# Nanobody variants against a PilT domain-containing protein

The target, a PilT domain-containing protein: MRLIDTSVLIEDVKKGVYEEGAISSITLIEVLRGIAPEKRVMVKELLEKSYELKSLDNEAILKYCELYDALKEKENLIRDADLLIASVAIAKNLELMTKDKDFERQKDLGLKLKLEK

The starting nanobody, numbered sequentially along its chain: EVQLVESGGGLVQAGGSLRLFCAASGFTSPLVFLAWLRQAPGKRREWVADILDETYTKYADSVKDRFTISRDNAKNTVSLQMNSLKPEDTAIYFCARGNLFVGRSESGEDPAYTYWGQGTQVTVSS

Computed backbone of the complex, before any changes:
């Protein structure tokens, strides 16, 4: 099972294509904030039925801090949302599927990455 | 590759009923938002009803309680049951795929729909 990043999920929804996998609560937020307010509850329910939701739990919280420190020391920080998603992937031992090359910065920190074109 | 093809239009007397169908193909996701819109002669296209998956439906006030939208994912069809038809329901009816991602556009009209069928004519005689 792969963790599907926001960039891939948005493209799949726009194309009307379903890929089985997991999504983080961060990806859920990022997609929903781009949805018309009157549609958010129904879209949230469908996303939760269609994908396995991975919450930001205690292990992922601590992983975020480790990644933040490592990347900050090398002046190589990325967006907080992306770092949180990477933290969920590492904590759950899931390969992250994304179109965003910024995630390559965490490969030597334990991130398994499937980069989509 | 998304294809939307309407059918079922025709001439009907006021007070009568008609059922429209939209064959909708080229997608595998339940997260596909489908709608019926209509355009009367000399008027702007207006939203009639929409459906997400098979359960989340919404209707324009002018057709509420007279029209029913439904979707059969197994058959890749969306239908519009139209009851108690009035002459003002006379229009070309379009099936369209909605854009779930809100872009209230500075550009104006019809930013909400990404694919359109060719339309089917409904004429309601008095």
């Amino acid at each position: 099972m792969r963790l599907i990043d926001t960039s891939v999920l948005i493209e799949d929804v726009k194309k009307g294509v379903y890929e089985e996998g997991a999504i983080s609560s961060i990806t859920l937020i990022e997609v929903l904030r781009g949805i018309a307010p009157e549609k958010r509850v129904m879209v949230k329910e469908l996303l939760e039925k269609s994908y396995e939701l991975k919450s930001l739990d205690n292990e992922a919280i601590l992983k975020y801090c480790e990644l933040y420190d490592a990347l900050k020391e090398k002046e190589n920080l990325i967006r907080d949302a992306d770092l949180l998603i990477a933290s969920v992937a590492i904590a759950k031992n899931l390969e992250l599927m994304t179109k965003d090359k910024d995630f390559e910065r965490q490969k030597d920190l334990g991130l398994k990455l499937k980069l989509e074109k | 590759e998304v294809q939307l093809v309407e059918s079922g239009g025709g001439l009907v007397q006021a007070g009568g009923s008609l059922r429209l169908f939209c064959a909708a193909s080229g997608f595998t996701s339940p997260l596909v938002f489908l709608a019926w819109l209509r355009q009367a002669p000399g008027k702007r296209r207006e939203w009639v009803a929409d459906i997400l998956d098979e359960t989340y439906t919404k209707y324009a006030d002018s057709v509420k309680d007279r029209f029913t939208i439904s979707r059969d994912n197994a058959k890749n069809t969306v239908s519009l049951q139209m009851n108690s038809l009035k002459p003002e329901d006379t229009a070309i009816y379009f099936c369209a795929r909605g854009n779930l991602f809100v872009g209230r556009s500075e550009s104006g009209e019809d930013p909400a729909y990404t694919y359109w069928g060719q339309g089917t004519q409904v004429t309601v005689s008095s």

All structures and binding effects here were computed, not measured.

1. G103S was a probable improvement over the starting design. In the binder's CDR3, Gly103 had made no consistent contact, whereas serine hydrogen-bonded to target Glu38. Binder Asn99 and Val102 gained backbone hydrogen bonds with target Lys39, and binder Leu100 reached target Val43, although binder Phe101 lost target Ile10 and Val31. The added hydroxyl and the loss of glycine's flexibility may have steadied the loop. This mutant became the reference, the design to beat.

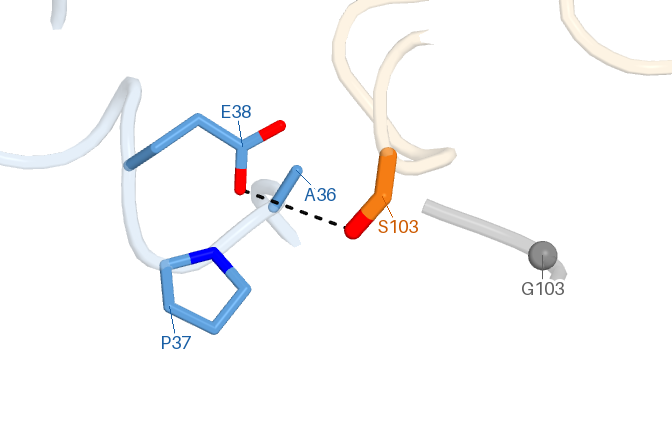
G103S near target Ala36, Pro37 and Glu38, with the old binder laid onto the new pose (old side chain gray, new one orange, target residues blue). The close-ups each come from a single predicted structure, whose polar contacts are dashed; some don't hold up in repeat predictions, and the text doesn't count them.

2. With T28A and Y56L swapped in, the nanobody ended up a far weaker predicted binder. Binder Thr28 had hydrogen-bonded to the backbone of target Gly16 and Tyr18, while binder Tyr56 had rested against target Met42 and Leu46 and bonded to Glu45. Both replacements removed a hydroxyl, but the mutant could not be placed reliably on the target, so the cause stayed open.

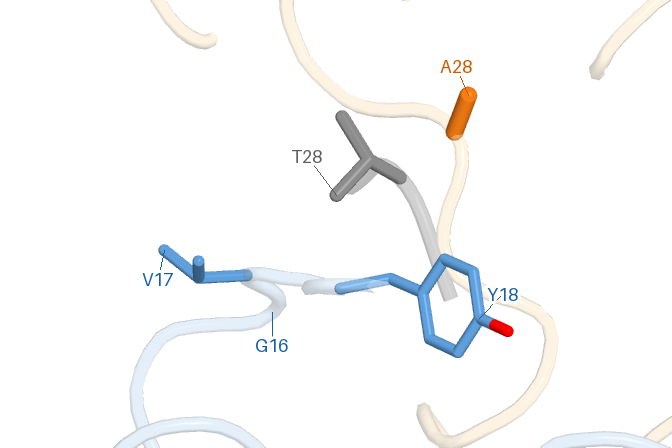
T28A near target Gly16, Val17 and Tyr18.

3. F27L with S103G was predicted to be unfavorable for binding. Binder position 27 only grazed target Lys15 and Gly16 with either side chain. Returning to glycine at 103 gave up the hydrogen bond to target Glu38, and the backbone bonds from binder Asn99 and Val102 to target Lys39 went too. Since the first mutant had isolated position 103, the reversal was the likelier cause.

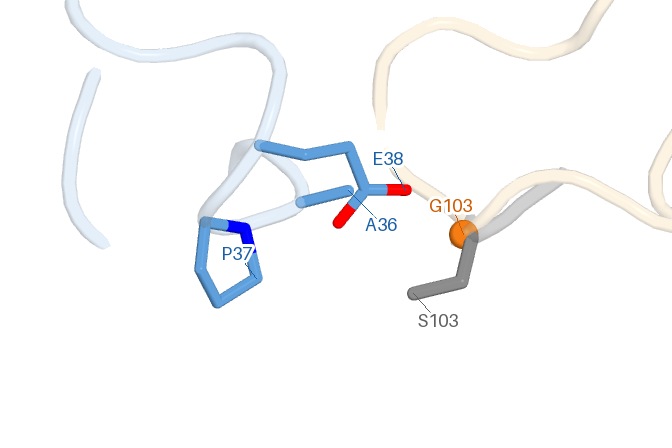
S103G near target Ala36, Pro37 and Glu38.

4. The binder with S29Y and S103F was predicted to underperform the reference by a wide margin. Binder Ser29 had nestled against target Gly16, Val17 and Tyr18, and binder Ser103 had bonded to target Glu38. A ring at 29 may have crowded that close approach, but no trustworthy pose emerged to test the idea or separate the two replacements.

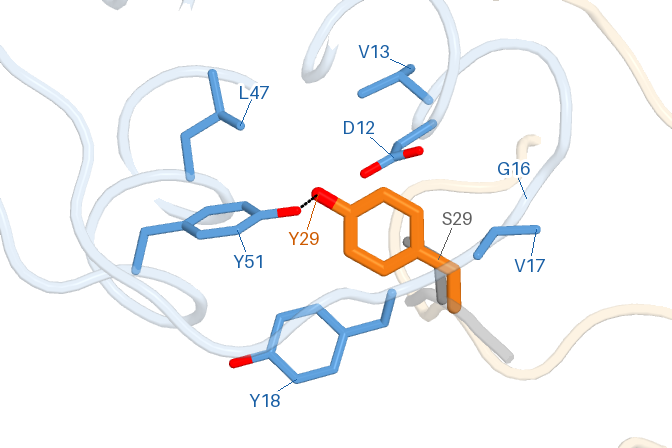
S29Y among target Asp12, Val13, Gly16, Val17, Tyr18, Leu47 and Tyr51.

5. S29V with Y56V was a probable impairment. Binder Val29 kept serine's contacts, including the backbone bond to target Gly16. The shorter Val56 still met target Met42 but no longer reached Leu46 or Glu45, and binder Arg97 lost its bond to the backbone of target Val13. Either reduced coverage in CDR2 or a subtle shift around the branched residue in CDR1 could have been responsible.

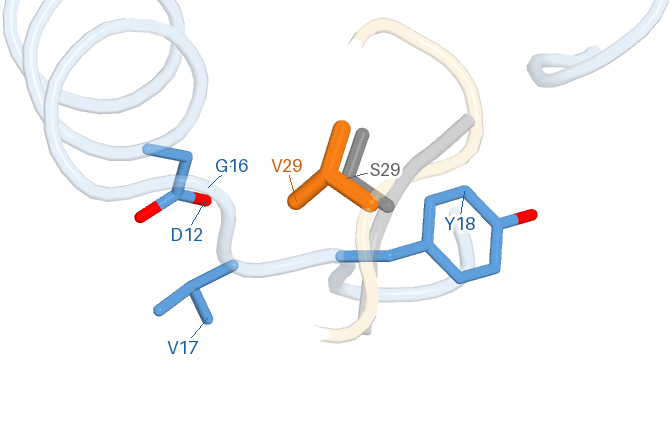
S29V near target Asp12, Gly16, Val17 and Tyr18.

6. With D53G swapped in, predicted binding ended up much like that of the reference. Binder Asp53 had leaned on target Leu46, which glycine hardly reached. Elsewhere contacts were traded: binder Pro30 took over from Ser29 against target Tyr18, and CDR3 regained target Ile10 while losing Val43 and one bond to Lys39. The aspartate side chain apparently contributed little, and the replacement was not carried forward.

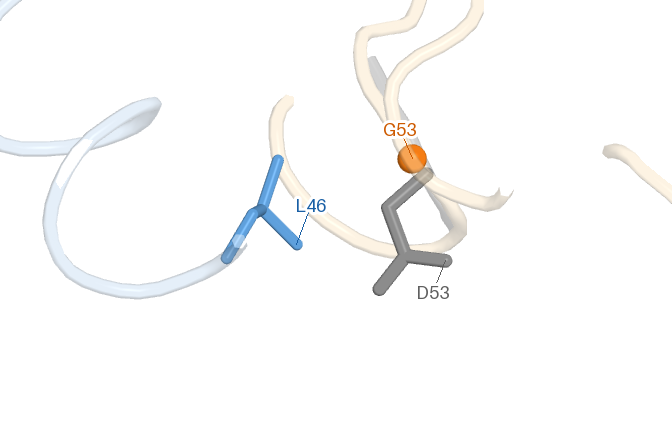
D53G beside target Leu46.

7. T28E with L100E was computed to be strongly unfavorable for binding. Binder Thr28 had bonded to the backbone of target Gly16 and Tyr18, and binder Leu100 had paired its backbone with target Ala36 while touching Val43. No dependable pose was obtained. Putting a carboxylate beside a nonpolar valine could have carried a desolvation cost, though losing the threonine may also have mattered.

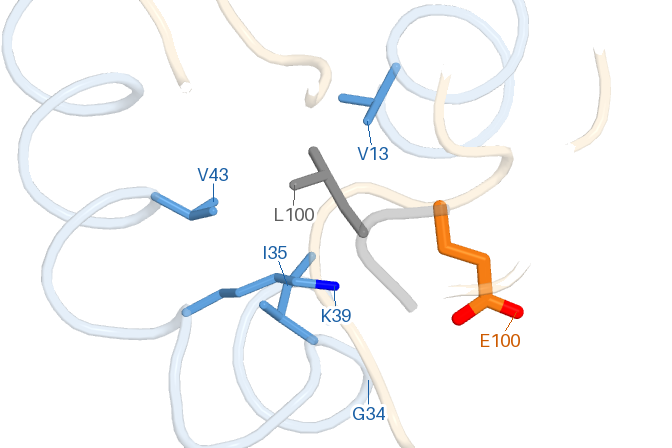
L100E, laid onto the earlier design's pose, with target Val13, Gly34, Ile35, Lys39 and Val43.

8. The binder with P30V roughly matched the reference in predicted binding. Proline and valine both just brushed target Leu46 and Ser50, and no other contacts changed. This suggested that CDR1 did not depend on proline's rigid ring here. The reference kept Pro30.

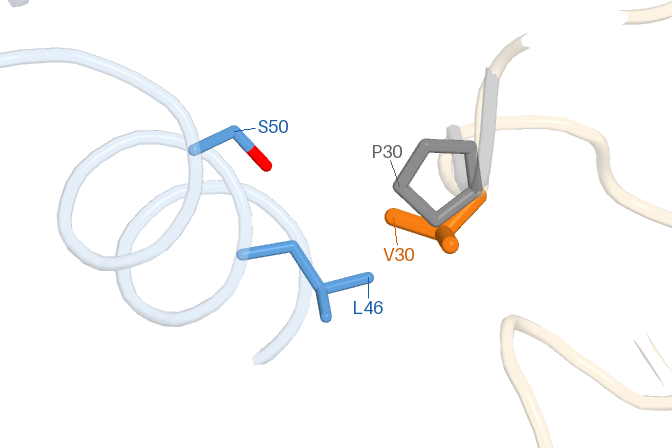
P30V near target Leu46 and Ser50.

9. V32Y with R97D was a probable impairment, and a large one. Binder Val32 had sat against target Gly16, and binder Arg97 had hydrogen-bonded to the backbone of target Val13 and Lys14. An aspartate side chain is short and cannot normally donate to backbone carbonyls, while tyrosine needs much more room than valine. Either could have hurt, but the modelled complex was too uncertain to show how.

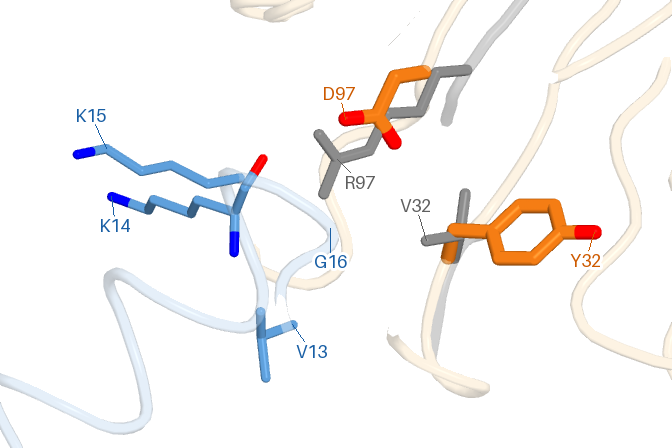
R97D and V32Y near target Val13, Lys14, Lys15 and Gly16.

10. Swapping in Y56R and L100Y gave a much weaker predicted binder. Binder Tyr56 had covered target Met42 and Leu46, and binder Leu100 had touched Val43 on the same target helix. The replacements brought a positive charge and a bulky ring toward that largely nonpolar face. A poor fit was plausible, though without a reliable pose it remained a guess.

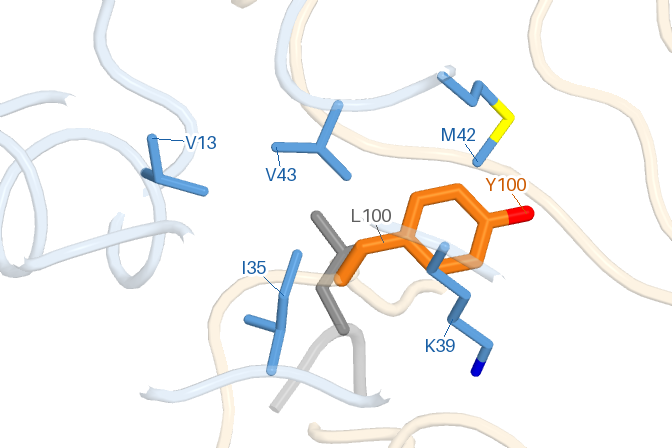
L100Y with target Val13, Ile35, Lys39, Met42 and Val43.

11. S29T with P30A was predicted to be highly unfavorable for binding. Binder Thr29 preserved serine's contacts, and Ala30 stayed at the fringe near target Leu46. Further away, binder Arg97 lost its bond to target Val13 and binder Arg104 its backbone bond to target Glu38, while binder Asp53 gained a salt bridge with target Lys49. These changes did not readily explain so large a drop. The Val13 bond had also vanished in the mutant carrying S29V, hinting that branching at 29 disturbed the fit.

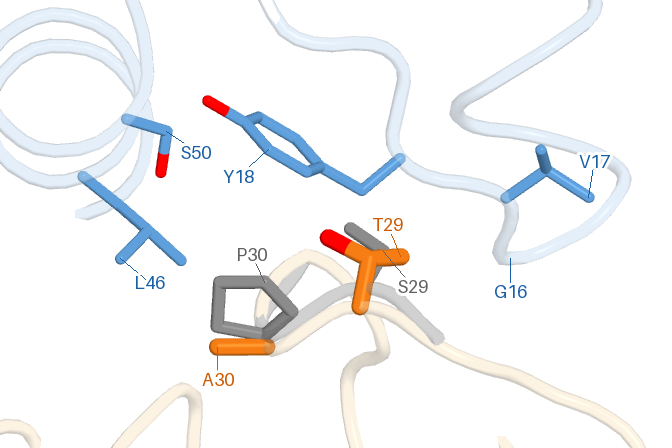
S29T and P30A with target Gly16, Val17, Tyr18, Leu46 and Ser50.

12. The binder with F33L and V102P was predicted to be about level with the reference. Binder Leu33 lay against target Lys39, as phenylalanine had. Proline, which has no amide hydrogen, lost the backbone bond from binder position 102 to that lysine, and binder Asn99 and Leu100 lost backbone bonds too. A new salt bridge from binder Asp50 to target Lys39, with added contacts at target Ile10 and Val13, may have compensated. Neither replacement was kept.

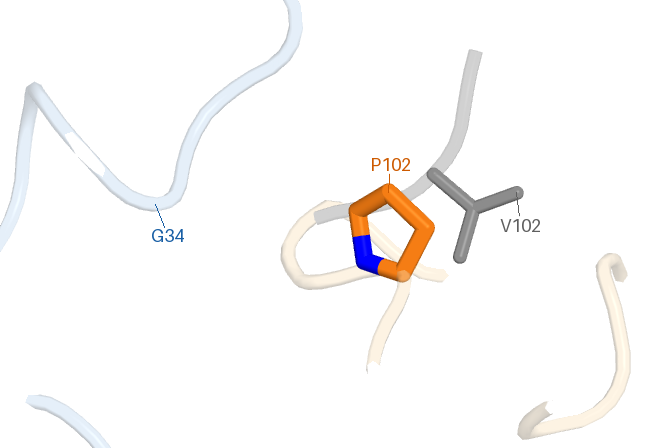
V102P beside target Gly34.

13. Y56V with R97Q was a probable impairment of considerable size. Binder Val56 retained only target Met42, and Gln97 made no lasting contact where arginine had held the backbone of target Val13 and Lys14. Binder Thr28 and Ser29 also lost their hydrogen bonds to the target loop around Gly16. New contacts with target Tyr18, Lys49 and Tyr51 evidently fell short of making this up. Arg97 may have helped seat CDR1, although it was not changed alone.

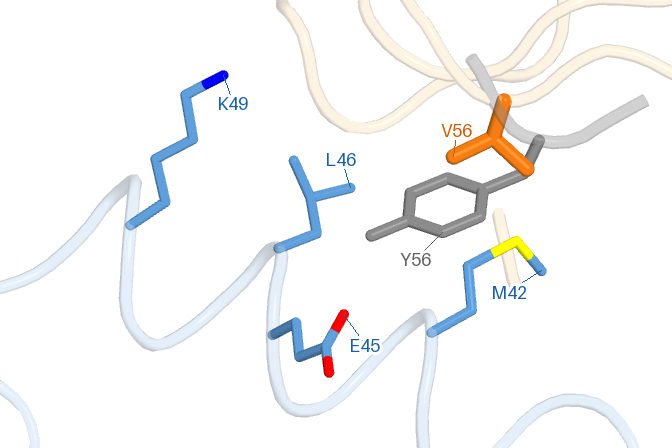
Y56V near target Met42, Glu45, Leu46 and Lys49.

14. With P30Y swapped in, the nanobody ended up a weaker predicted binder. Binder Pro30 had skimmed target Leu46 and Ser50, and tyrosine skimmed only Leu46, so the contacts offered little explanation. Since valine had been tolerated, the large ring may have been awkward to accommodate while adding no useful contact.

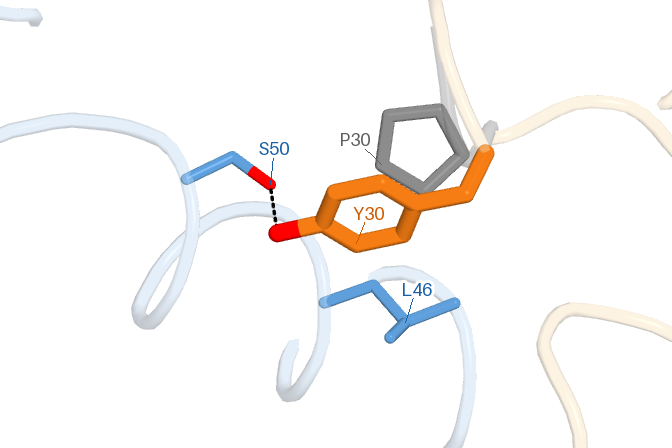
P30Y near target Leu46 and Ser50.

15. L100M with V102D was modelled as unfavorable for binding. Binder Met100 reached target Val13 and Leu47 as well as Val43, and its backbone bond moved from target Ala36 to Lys39. Binder Asp102 kept valine's backbone bond. Despite some gains elsewhere, binder Ser29 lost target Val17 and Tyr18, and binder Leu31 lost target Leu47. The wider reach of CDR3 may have come at the expense of CDR1, or the new charge may have been costly.

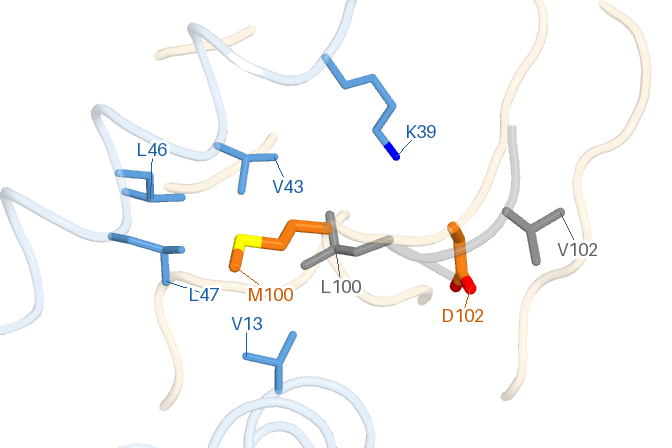
L100M and V102D with target Val13, Lys39, Val43, Leu46 and Leu47, the old binder laid onto the new pose.

16. The binder with R97H and S103Y about matched the reference in computed binding. Binder His97 kept the bond to the backbone of target Lys14 but not Val13. Binder Tyr103 rested on target Ala36 instead of bonding to Glu38, which binder Tyr56 picked up as it left target Met42. Histidine seemed able to do part of arginine's job in this combination. The reference stayed unchanged.

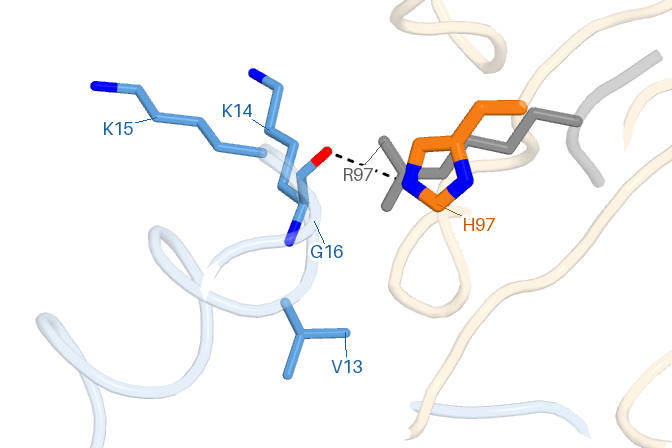
R97H near target Val13, Lys14, Lys15 and Gly16.

17. L31I with F33E was a probable improvement. Binder Ile31 held target Leu46 and Leu47 but let go of Val43. Binder Glu33 lay along target Lys39 as phenylalanine had, and added a salt bridge to it. That charge pairing was the most plausible source of the gain, though the replacements were not tried separately. Binder Tyr56 lost its bond to target Glu45 and binder Leu100 its contact with target Val43, so neither interaction seemed essential. This mutant became the reference.

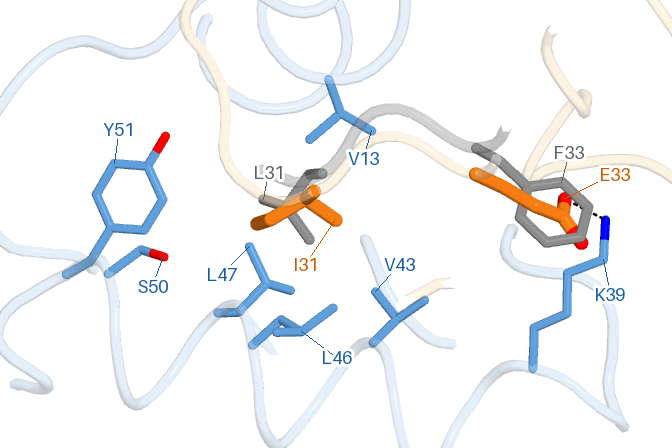
L31I and F33E with target Val13, Lys39, Val43, Leu46, Leu47, Ser50 and Tyr51.

18. Swapping P30S and Y56D into that reference gave a stronger predicted binder. Binder Ser30 gave up proline's contact with target Tyr18 and only brushed Leu46 and Ser50, while binder Asp56 touched target Met42 as tyrosine had. The contacts did not explain the gain. Small polar residues may simply have suited these edge positions, and both were kept.

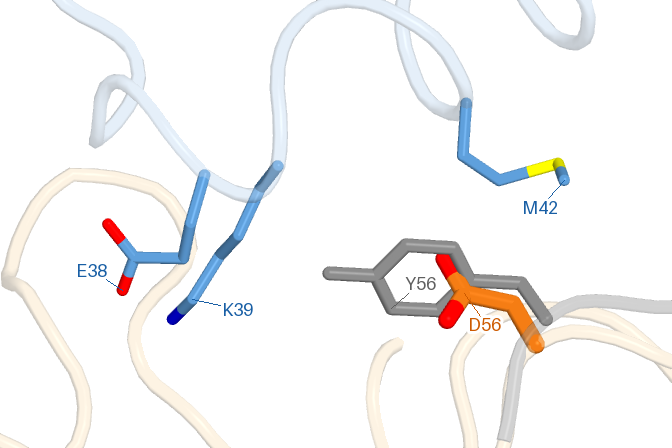
Y56D near target Glu38, Lys39 and Met42.

The best design overall carried P30S, L31I, F33E, Y56D and G103S, and was predicted to bind far better than the start, with a confidently modelled interface: EVQLVESGGGLVQAGGSLRLFCAASGFTSSIVELAWLRQAPGKRREWVADILDETDTKYADSVKDRFTISRDNAKNTVSLQMNSLKPEDTAIYFCARGNLFVSRSESGEDPAYTYWGQGTQVTVSS

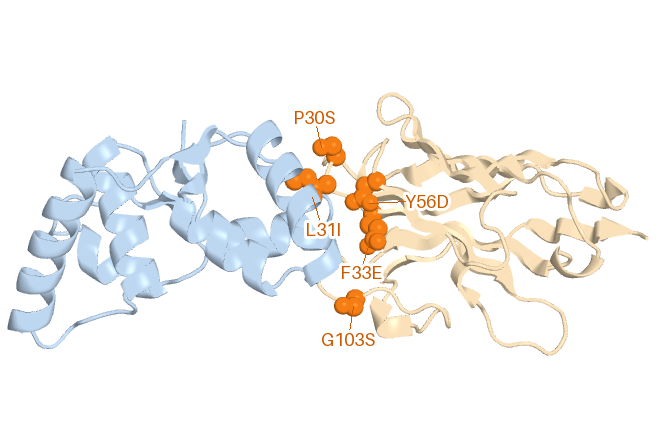
The whole final complex, with the target pale blue, the binder pale orange and the side chains that differ from the start as orange spheres.

The predictions favored a binder that gripped the target's backbone: binder Thr28 and Ser29 at the target loop from Gly16 to Tyr18, and a hydrogen-bond donor such as binder Arg97 at target Val13 and Lys14. They favored polar partners for the target's charged patch, with binder Glu33 facing target Lys39, binder Ser103 facing target Glu38, and CDR3 backbone bonds to both. Nonpolar contact came from binder Ile31 and Leu52 along the target helix bearing Met42, Leu46 and Leu47, and from binder Phe101 against target Val13, Lys14, Gly34 and Ile35. Serine at binder position 30 and aspartate at 56 did well together.

On the binder, the predictions argued against tyrosine at 30 and glycine at 103. With less certainty, because these replacements came in pairs, they also argued against replacing Thr28 or Leu100, enlarging Ser29 or Val32, putting aspartate or glutamine at 97, and putting valine, leucine or arginine at 56.